# Side-chain replacements in a minibinder against a bacterial YokE-like PH domain

A tyrosine projecting from a β-strand marked the site studied here, on a bacterial YokE-like PH domain-containing protein. The starting binder was a helical miniprotein of 73 residues.

Target sequence: MILDNVNPNDLFPTEKKGPSVLGIIEYQVQGENEFEGAFIATNERLIMNVDMNGQFYYRSISYNEIEKIDYDGQTIMFKFNIGNVPMHDIKSANVEMFVEYVKQHMIV

Starting binder sequence: MESLEELKRRVARLLRRGGMPPRKLELMSAYLTREQFERVLREIERGGLSPRNMRRLDYLVSEYLFDEIIRSQ

Predicted complex (target, then binder):
């Protein structure tokens, strides 16, 4: 899918794409509160892509900006230094592998 | 000193000329801080409105919007 993929030319020379998740991201924007989005983990960072009514919004997130990540089997809660981002209705197959991958890279 | 509204209008007119979508300009006005507008202006002054620099500006604006939207939750 477009959201949960990355152009290899947009990665740093030593960067390798890891697992990704695709789902519905919750946050309030001018009367709307749910958007399709993806998180793509790499060996160096987390990349967030959000589709806001046909406009794509990108955020490169350092692992040290993530305070905690939790998964209850349905919802991933990303707890960033600047706020929380829930993701639900996740369409990705290996969510637990993604969460563990992120947790391992938060340890530095 | 330029007022925040004057700064916002100047940056928005430049970005609109460079092709930034009107919806994204509206979100910038609603969510971004003066400091973030000043940074965007500095990047416009440095690199102009070339397609390459507009791509870089789009990434910068998108990162700022994500952060400010999350902070507003």

That tyrosine, target Y57, met the binder's second and fourth helices, and helix 4 continued past target R59 toward Y27 and I82. Each mutant was built on the best design so far, called the template, and compared with it; its replacements were kept only if it became the new template. All structures, and all gains, losses or ties in binding, were computed rather than measured.

## 1. Q73F

Q73F, at the binder's C-terminus, was predicted to weaken binding greatly. The glutamine had rested against target Y27 and Q28 and hydrogen-bonded to the Q28 backbone. Phenylalanine's side chain cannot form that bond, a possible reason why the mutant could not be placed reliably on the target.

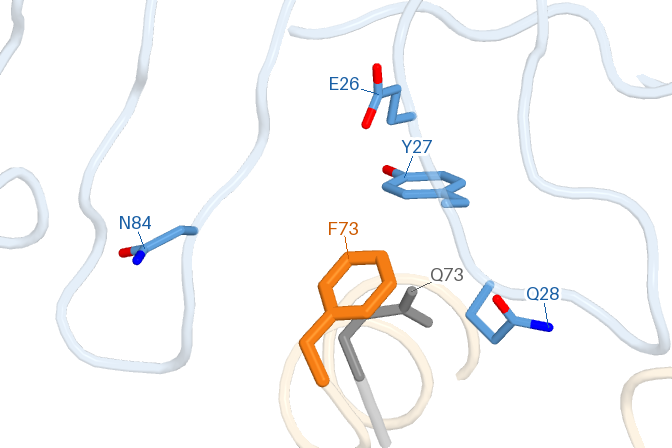
Q73F near target Y27 and Q28, with the old side chain in gray, the new in orange and target residues in blue. Here and below, any dashes link polar atoms that lie close in one sampled model; only those that persist from model to model count as bonds in the text.

## 2. L65I

With L65I in helix 4, predicted binding was much stronger, and this mutant became the template. Both isomers lay against target Y57, but binder I69 now also reached target M52. Moving the branch closer to the backbone may have let the helix settle more snugly on this nonpolar surface.

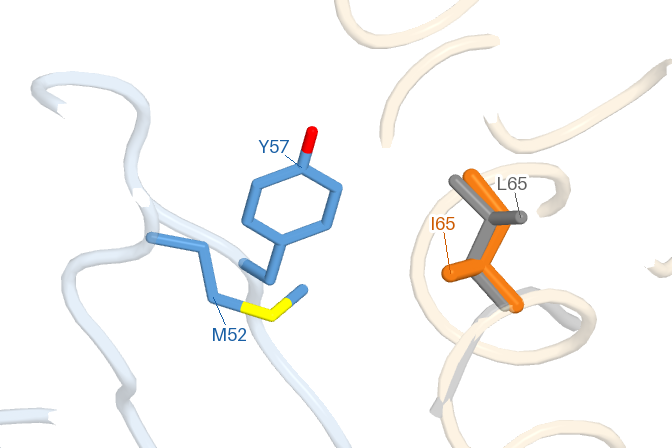
L65I beside target M52 and Y57.

## 3. K24I+R55N

K24I+R55N ranked far lower than the template. Binder K24, in helix 2, had touched target Y57 and hydrogen-bonded to the F56 backbone, while binder R55, in helix 4, had formed a salt bridge with target D10. No dependable complex emerged once both positive side chains were gone, and either loss could have been responsible.

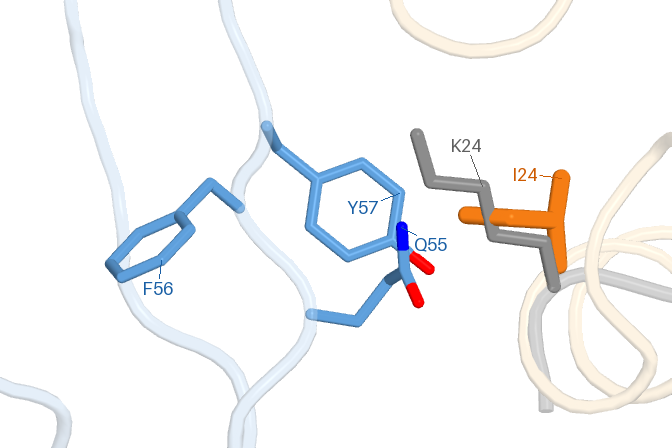
K24I with target Q55, F56 and Y57.

## 4. K24Y+L27R

The helix 2 pair K24Y+L27R came out far behind in the prediction. Y24 preserved the lysine's contacts and added target Q55. R27 kept the leucine's contact with target Y57, hydrogen-bonded to it and reached M52, while binder S62 gained a bond to the target Y58 backbone. These apparent gains did not explain the result.

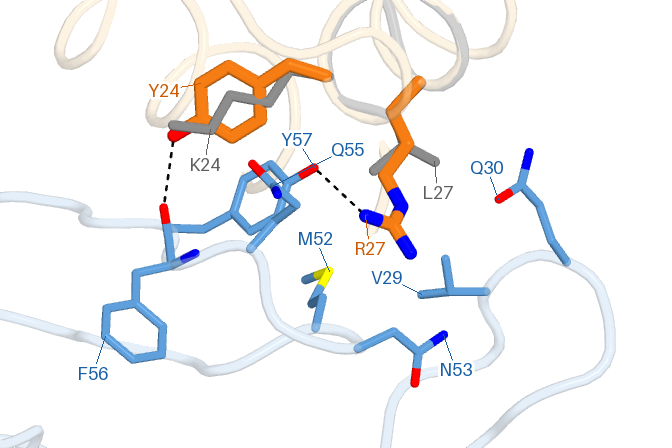
K24Y+L27R among target M52, Q55, F56 and Y57.

## 5. F66D+R71Y

Predicted binding was far weaker for F66D+R71Y, both in helix 4, and the binder's placement became uncertain. F66 had been surrounded by target Y27, M48, V50, Y57, Y58 and R59, and R71 had leaned on target I82. A carboxylate probably suited the ring's largely nonpolar surroundings poorly, although its effect was not separated from that of R71Y.

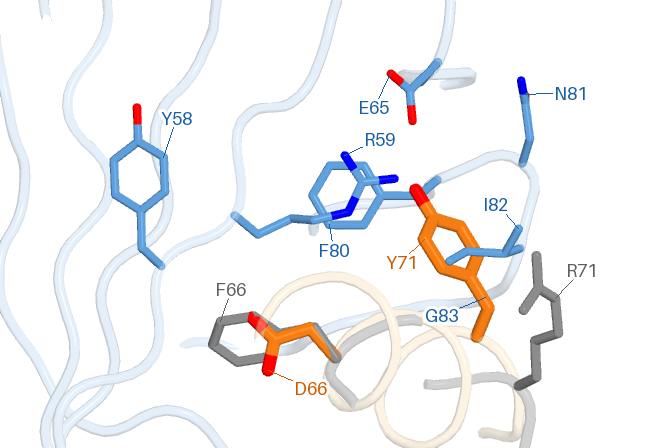
F66D+R71Y laid onto the earlier design's pose, near target Y58, R59 and I82.

## 6. K24Y+E63D

K24Y+E63D also ranked far lower, yielding no trustworthy arrangement of the chains. In the template, K24 had engaged target F56 and Y57, and E63 in helix 4 had lain against target R59. Aspartate retains the negative charge with less reach, which may have mattered, but K24Y had appeared in an earlier unfavorable pair and was also suspect.

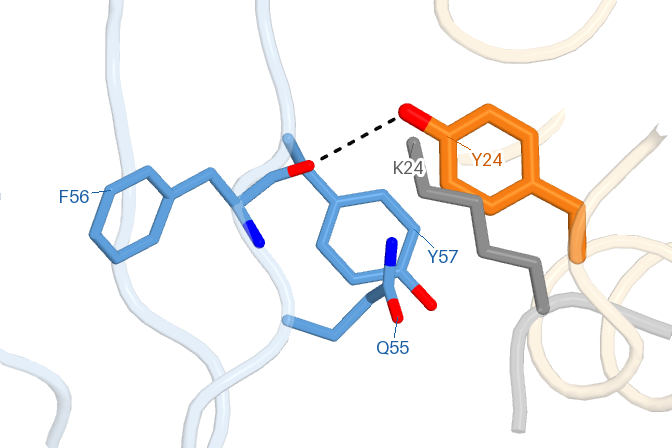
K24Y beside target Q55, F56 and Y57.

## 7. K24R+I70L

K24R+I70L was predicted to strengthen binding, and both replacements entered the template. Arginine maintained the lysine's contacts with target F56 and Y57. In helix 4, L70 held on to target I82, G83 and V85 but gave up Y27.

Elsewhere, binder S62 gained a hydrogen bond to the target Y58 backbone, and binder F66 reached target V85 and bonded through its own backbone to Y27. Binder I69 and Q73 lost touch with target M52 and Y27, respectively. The benefit may have come from this resettling of helix 4, and could not be assigned to either replacement.

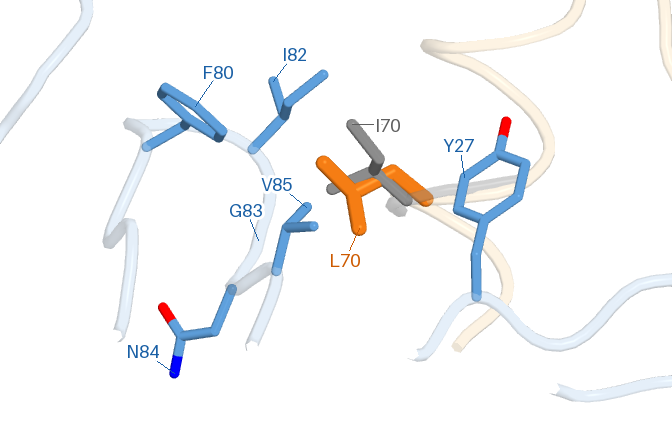
I70L among target Y27, I82, G83 and V85.

## 8. F66W+I69H

The mutant F66W+I69H fell far behind the new template in the prediction. F66 had fitted among target Y27, M48, R59 and V85, with I69, a helical turn later, against Y27 and V29. No reliable complex was obtained. The larger indole may have crowded the site, or histidine may have been too polar for the neighboring patch.

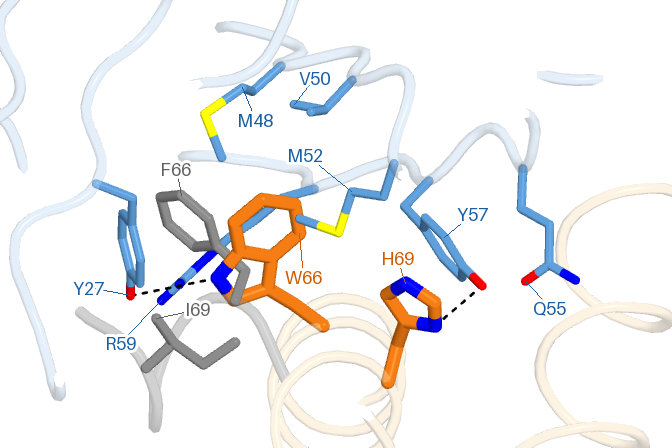
F66W+I69H near target Y27, M48, M52 and R59.

## 9. F66I

F66I on its own ranked higher and was carried forward. Isoleucine touched target M48, Y57 and R59, giving up the phenylalanine's contacts with Y27 and V85. Meanwhile binder I69 recovered target M52, and binder L70 and Q73 both met target Y27, although L70 left G83. A smaller hydrophobic residue apparently gave its neighbors room to close on the target.

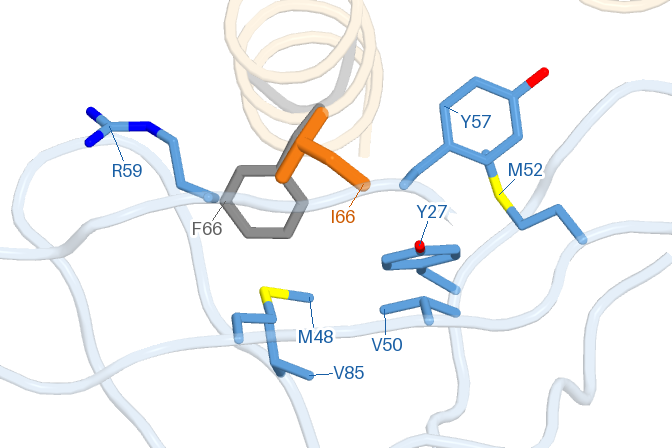
F66I among target Y27, M48, Y57 and R59.

## 10. R55H

R55H left predicted binding about the same. Although this helix 4 arginine had paired with target D10 in earlier designs, it had no lasting partner in the current template, and histidine found none either. The position seemed to contribute little at this stage.

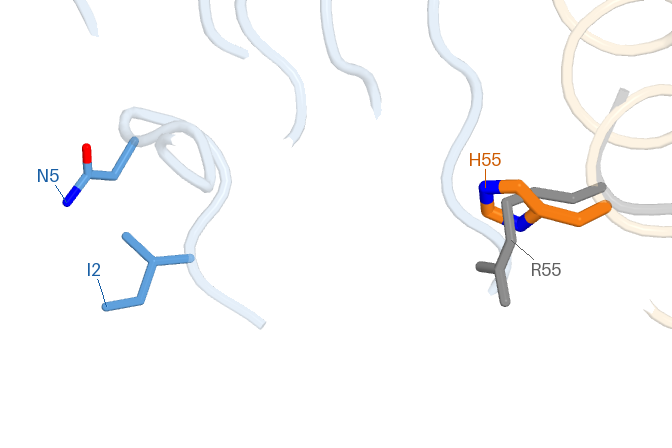
R55H with target I2 and N5.

## 11. Y59L

Y59L, in helix 4, ranked about level with the template. Leucine preserved the packing against target Y58 but lacked the tyrosine's hydrogen bond to target D10. That bond was presumably worth little, as is common where water can satisfy both partners.

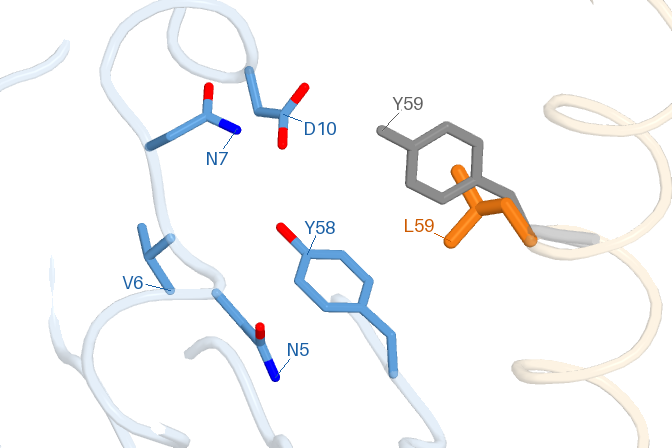
Y59L near target N7, D10 and Y58.

## 12. R24E

The charge reversal R24E was predicted to weaken binding. Glutamate still lay against target Y57, but the hydrogen bond to the F56 backbone disappeared. Arginine and lysine can donate to a backbone carbonyl whereas a carboxylate cannot, suggesting that packing was only part of this position's role.

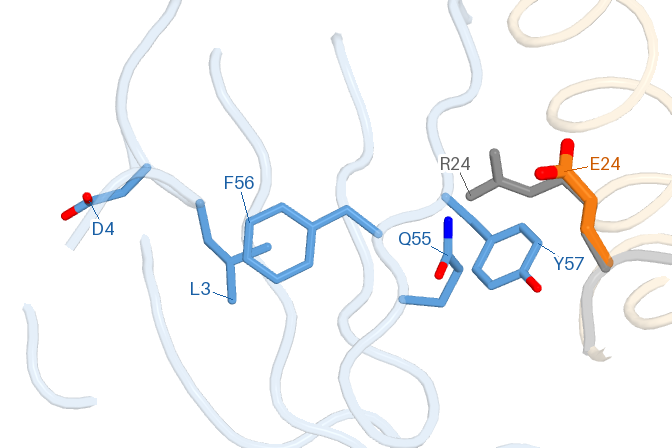
R24E near target D4, F56 and Y57.

## 13. G19L+I65F

G19L+I65F ranked far below the template. Loop position 19 had no persistent contact with either residue in place. F65 kept target Y57 and added M52, and binder L27 reached target Q30, but binder P21 parted from target Q55, as did binder Y59 from target D10 and Y58. The bulky ring may have shifted the binder, though losing a flexible glycine could also have strained the loop.

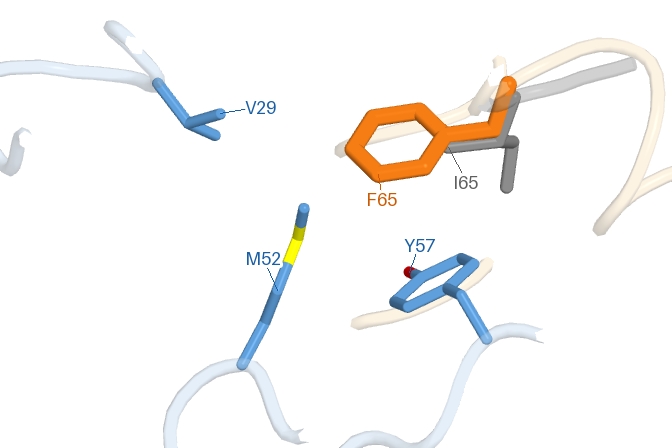
I65F beside target V29, M52 and Y57.

## 14. L27F+Q73I

Predicted binding became much weaker with L27F+Q73I. F27 extended from target Y57 onto V29, Q30 and M52, whereas I73 retained target Y27 but lost Q28 and its backbone hydrogen bond. Binder I66 also lost target M48, and binder L70 lost target Y27 and V85. Helix 4 seemed to have loosened, whether through added bulk on helix 2 or loss of the terminal bond.

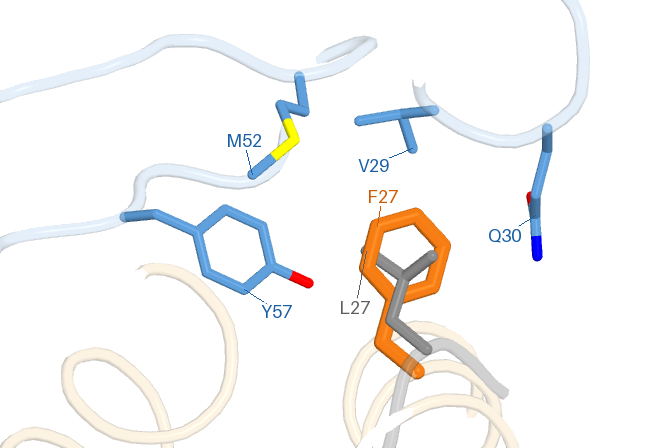
L27F among target V29, Q30, M52 and Y57.

## 15. A30I

A30I, in helix 2, made little difference to the ranking. Alanine had only grazed target Q30; isoleucine rested against it, and binder Y31 gained a hydrogen bond to it. Binder Y59 lost its bond to target D10. Extra contact with this polar loop residue appeared to offer little.

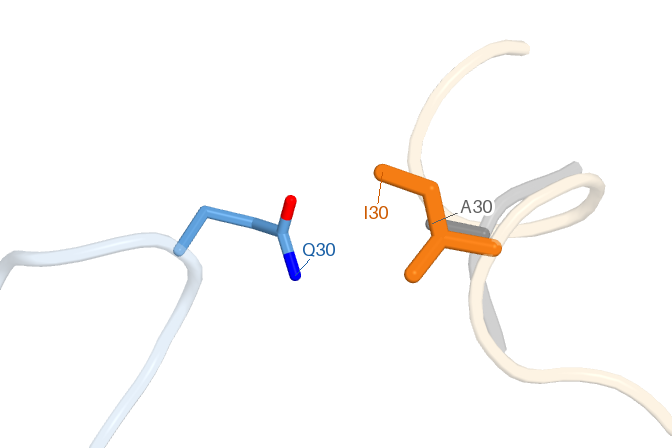
A30I next to target Q30.

## 16. L27K

L27K came out behind in the prediction. Lysine left the leucine's partner, target Y57, to touch and hydrogen-bond with Q30. Binder E63 gained target Y58, but binder P21 and R71 lost target Q55 and I82, respectively. A polar link to the loop was probably a poor exchange for nonpolar cover over the tyrosine ring.

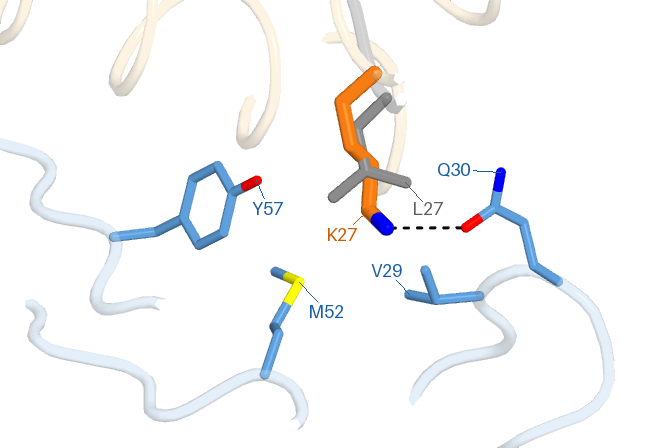
L27K with target Q30, M52 and Y57.

## 17. E63R+I66V

A large loss of binding was predicted for E63R+I66V. E63 had lain against target R59 and hydrogen-bonded to the S60 backbone; arginine lost that bond and brought a positive charge close to R59. V66 kept the isoleucine's partners and added a bond from its backbone to target Y27. Repulsion was the likelier cause, although valine was never tested alone.

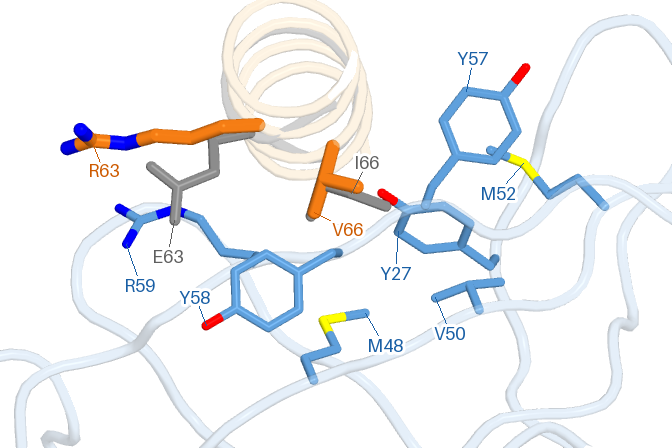
E63R+I66V near target Y27, M48, Y57 and R59.

## 18. L70V

With L70V, predicted binding was essentially unchanged. Valine retained target Y27, I82 and V85 and also touched G83, so this patch seemed to accept branched aliphatic residues of either size. The template kept leucine.

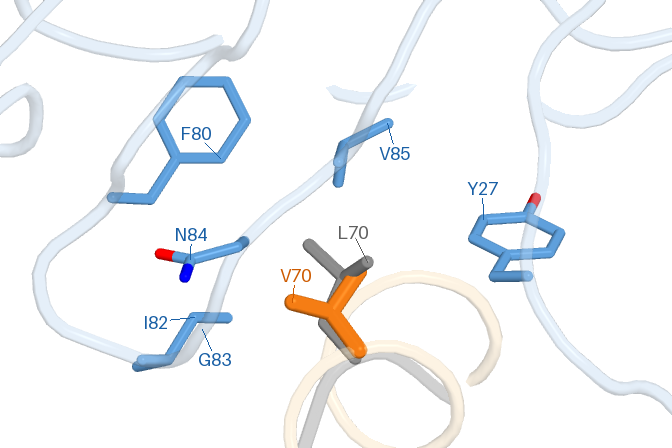
L70V among target Y27, I82, G83 and V85.

## 19. M20I

M20I ranked roughly alongside the template and was not retained. Neither methionine nor isoleucine at this binder loop position touched the target consistently, which probably explained the indifference.

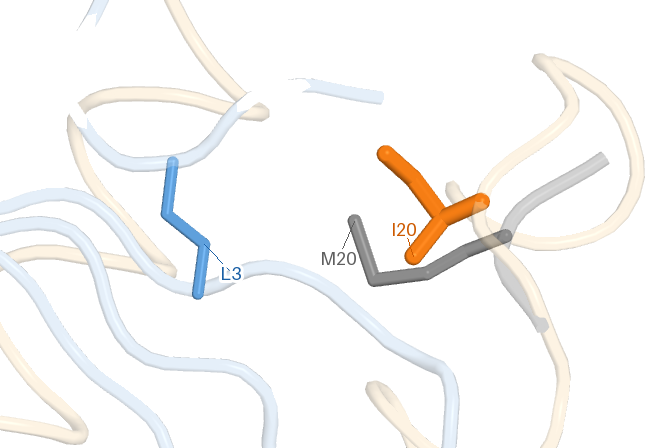
M20I with target L3.

## What the target favored

The best design was mutant 9, which carried K24R+L65I+F66I+I70L relative to the start. It ranked far higher than the starting binder, and its interface was predicted with confidence.

Final binder sequence: MESLEELKRRVARLLRRGGMPPRRLELMSAYLTREQFERVLREIERGGLSPRNMRRLDYLVSEYIIDEILRSQ

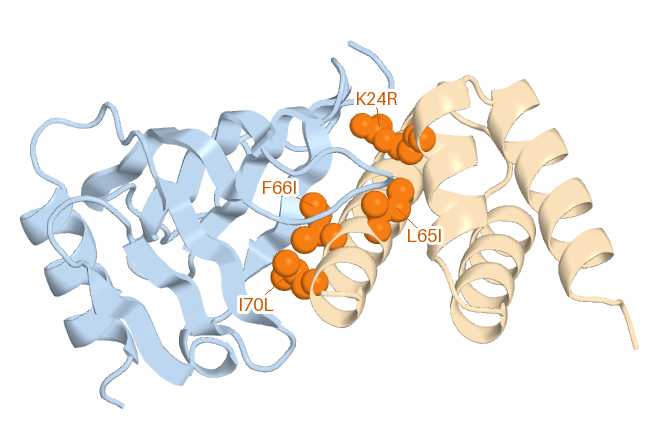
The final complex, with the target in pale blue, the binder in pale orange and side chains that differ from the start as orange spheres.

The predictions favored a stripe of medium-sized aliphatic residues along binder helix 4: I65 on target Y57, I66 among M48, Y57 and R59, I69 against Y27, V29 and M52, and leucine or valine at position 70 against Y27, I82 and V85. The isoleucines at 65 and 66 had the clearest support, each having improved the ranking alone. Helix 2 completed the cover of target Y57 with L27, which was preferred to lysine.

Around this stripe, the predictions favored polar side chains able to bond with the target backbone, notably a donor such as arginine at binder position 24 for target F56, and glutamine at 73 for target Q28. Binder S62 bonded to the target Y58 backbone, and the acidic E63 and D67 complemented target R59, although S62 and D67 were never varied. Binder positions 20, 30, 55 and 59 tolerated the single replacements tried without benefiting.

The predictions argued against an acid at binder position 24, lysine at 27 and phenylalanine at 73. Less directly, since the evidence came from paired replacements, they discouraged a positive charge at 63, aromatic bulk at 27 or 65, aspartate or tryptophan at 66, and histidine at 69. On this surface, close fit appeared to matter more than the reach of a larger side chain.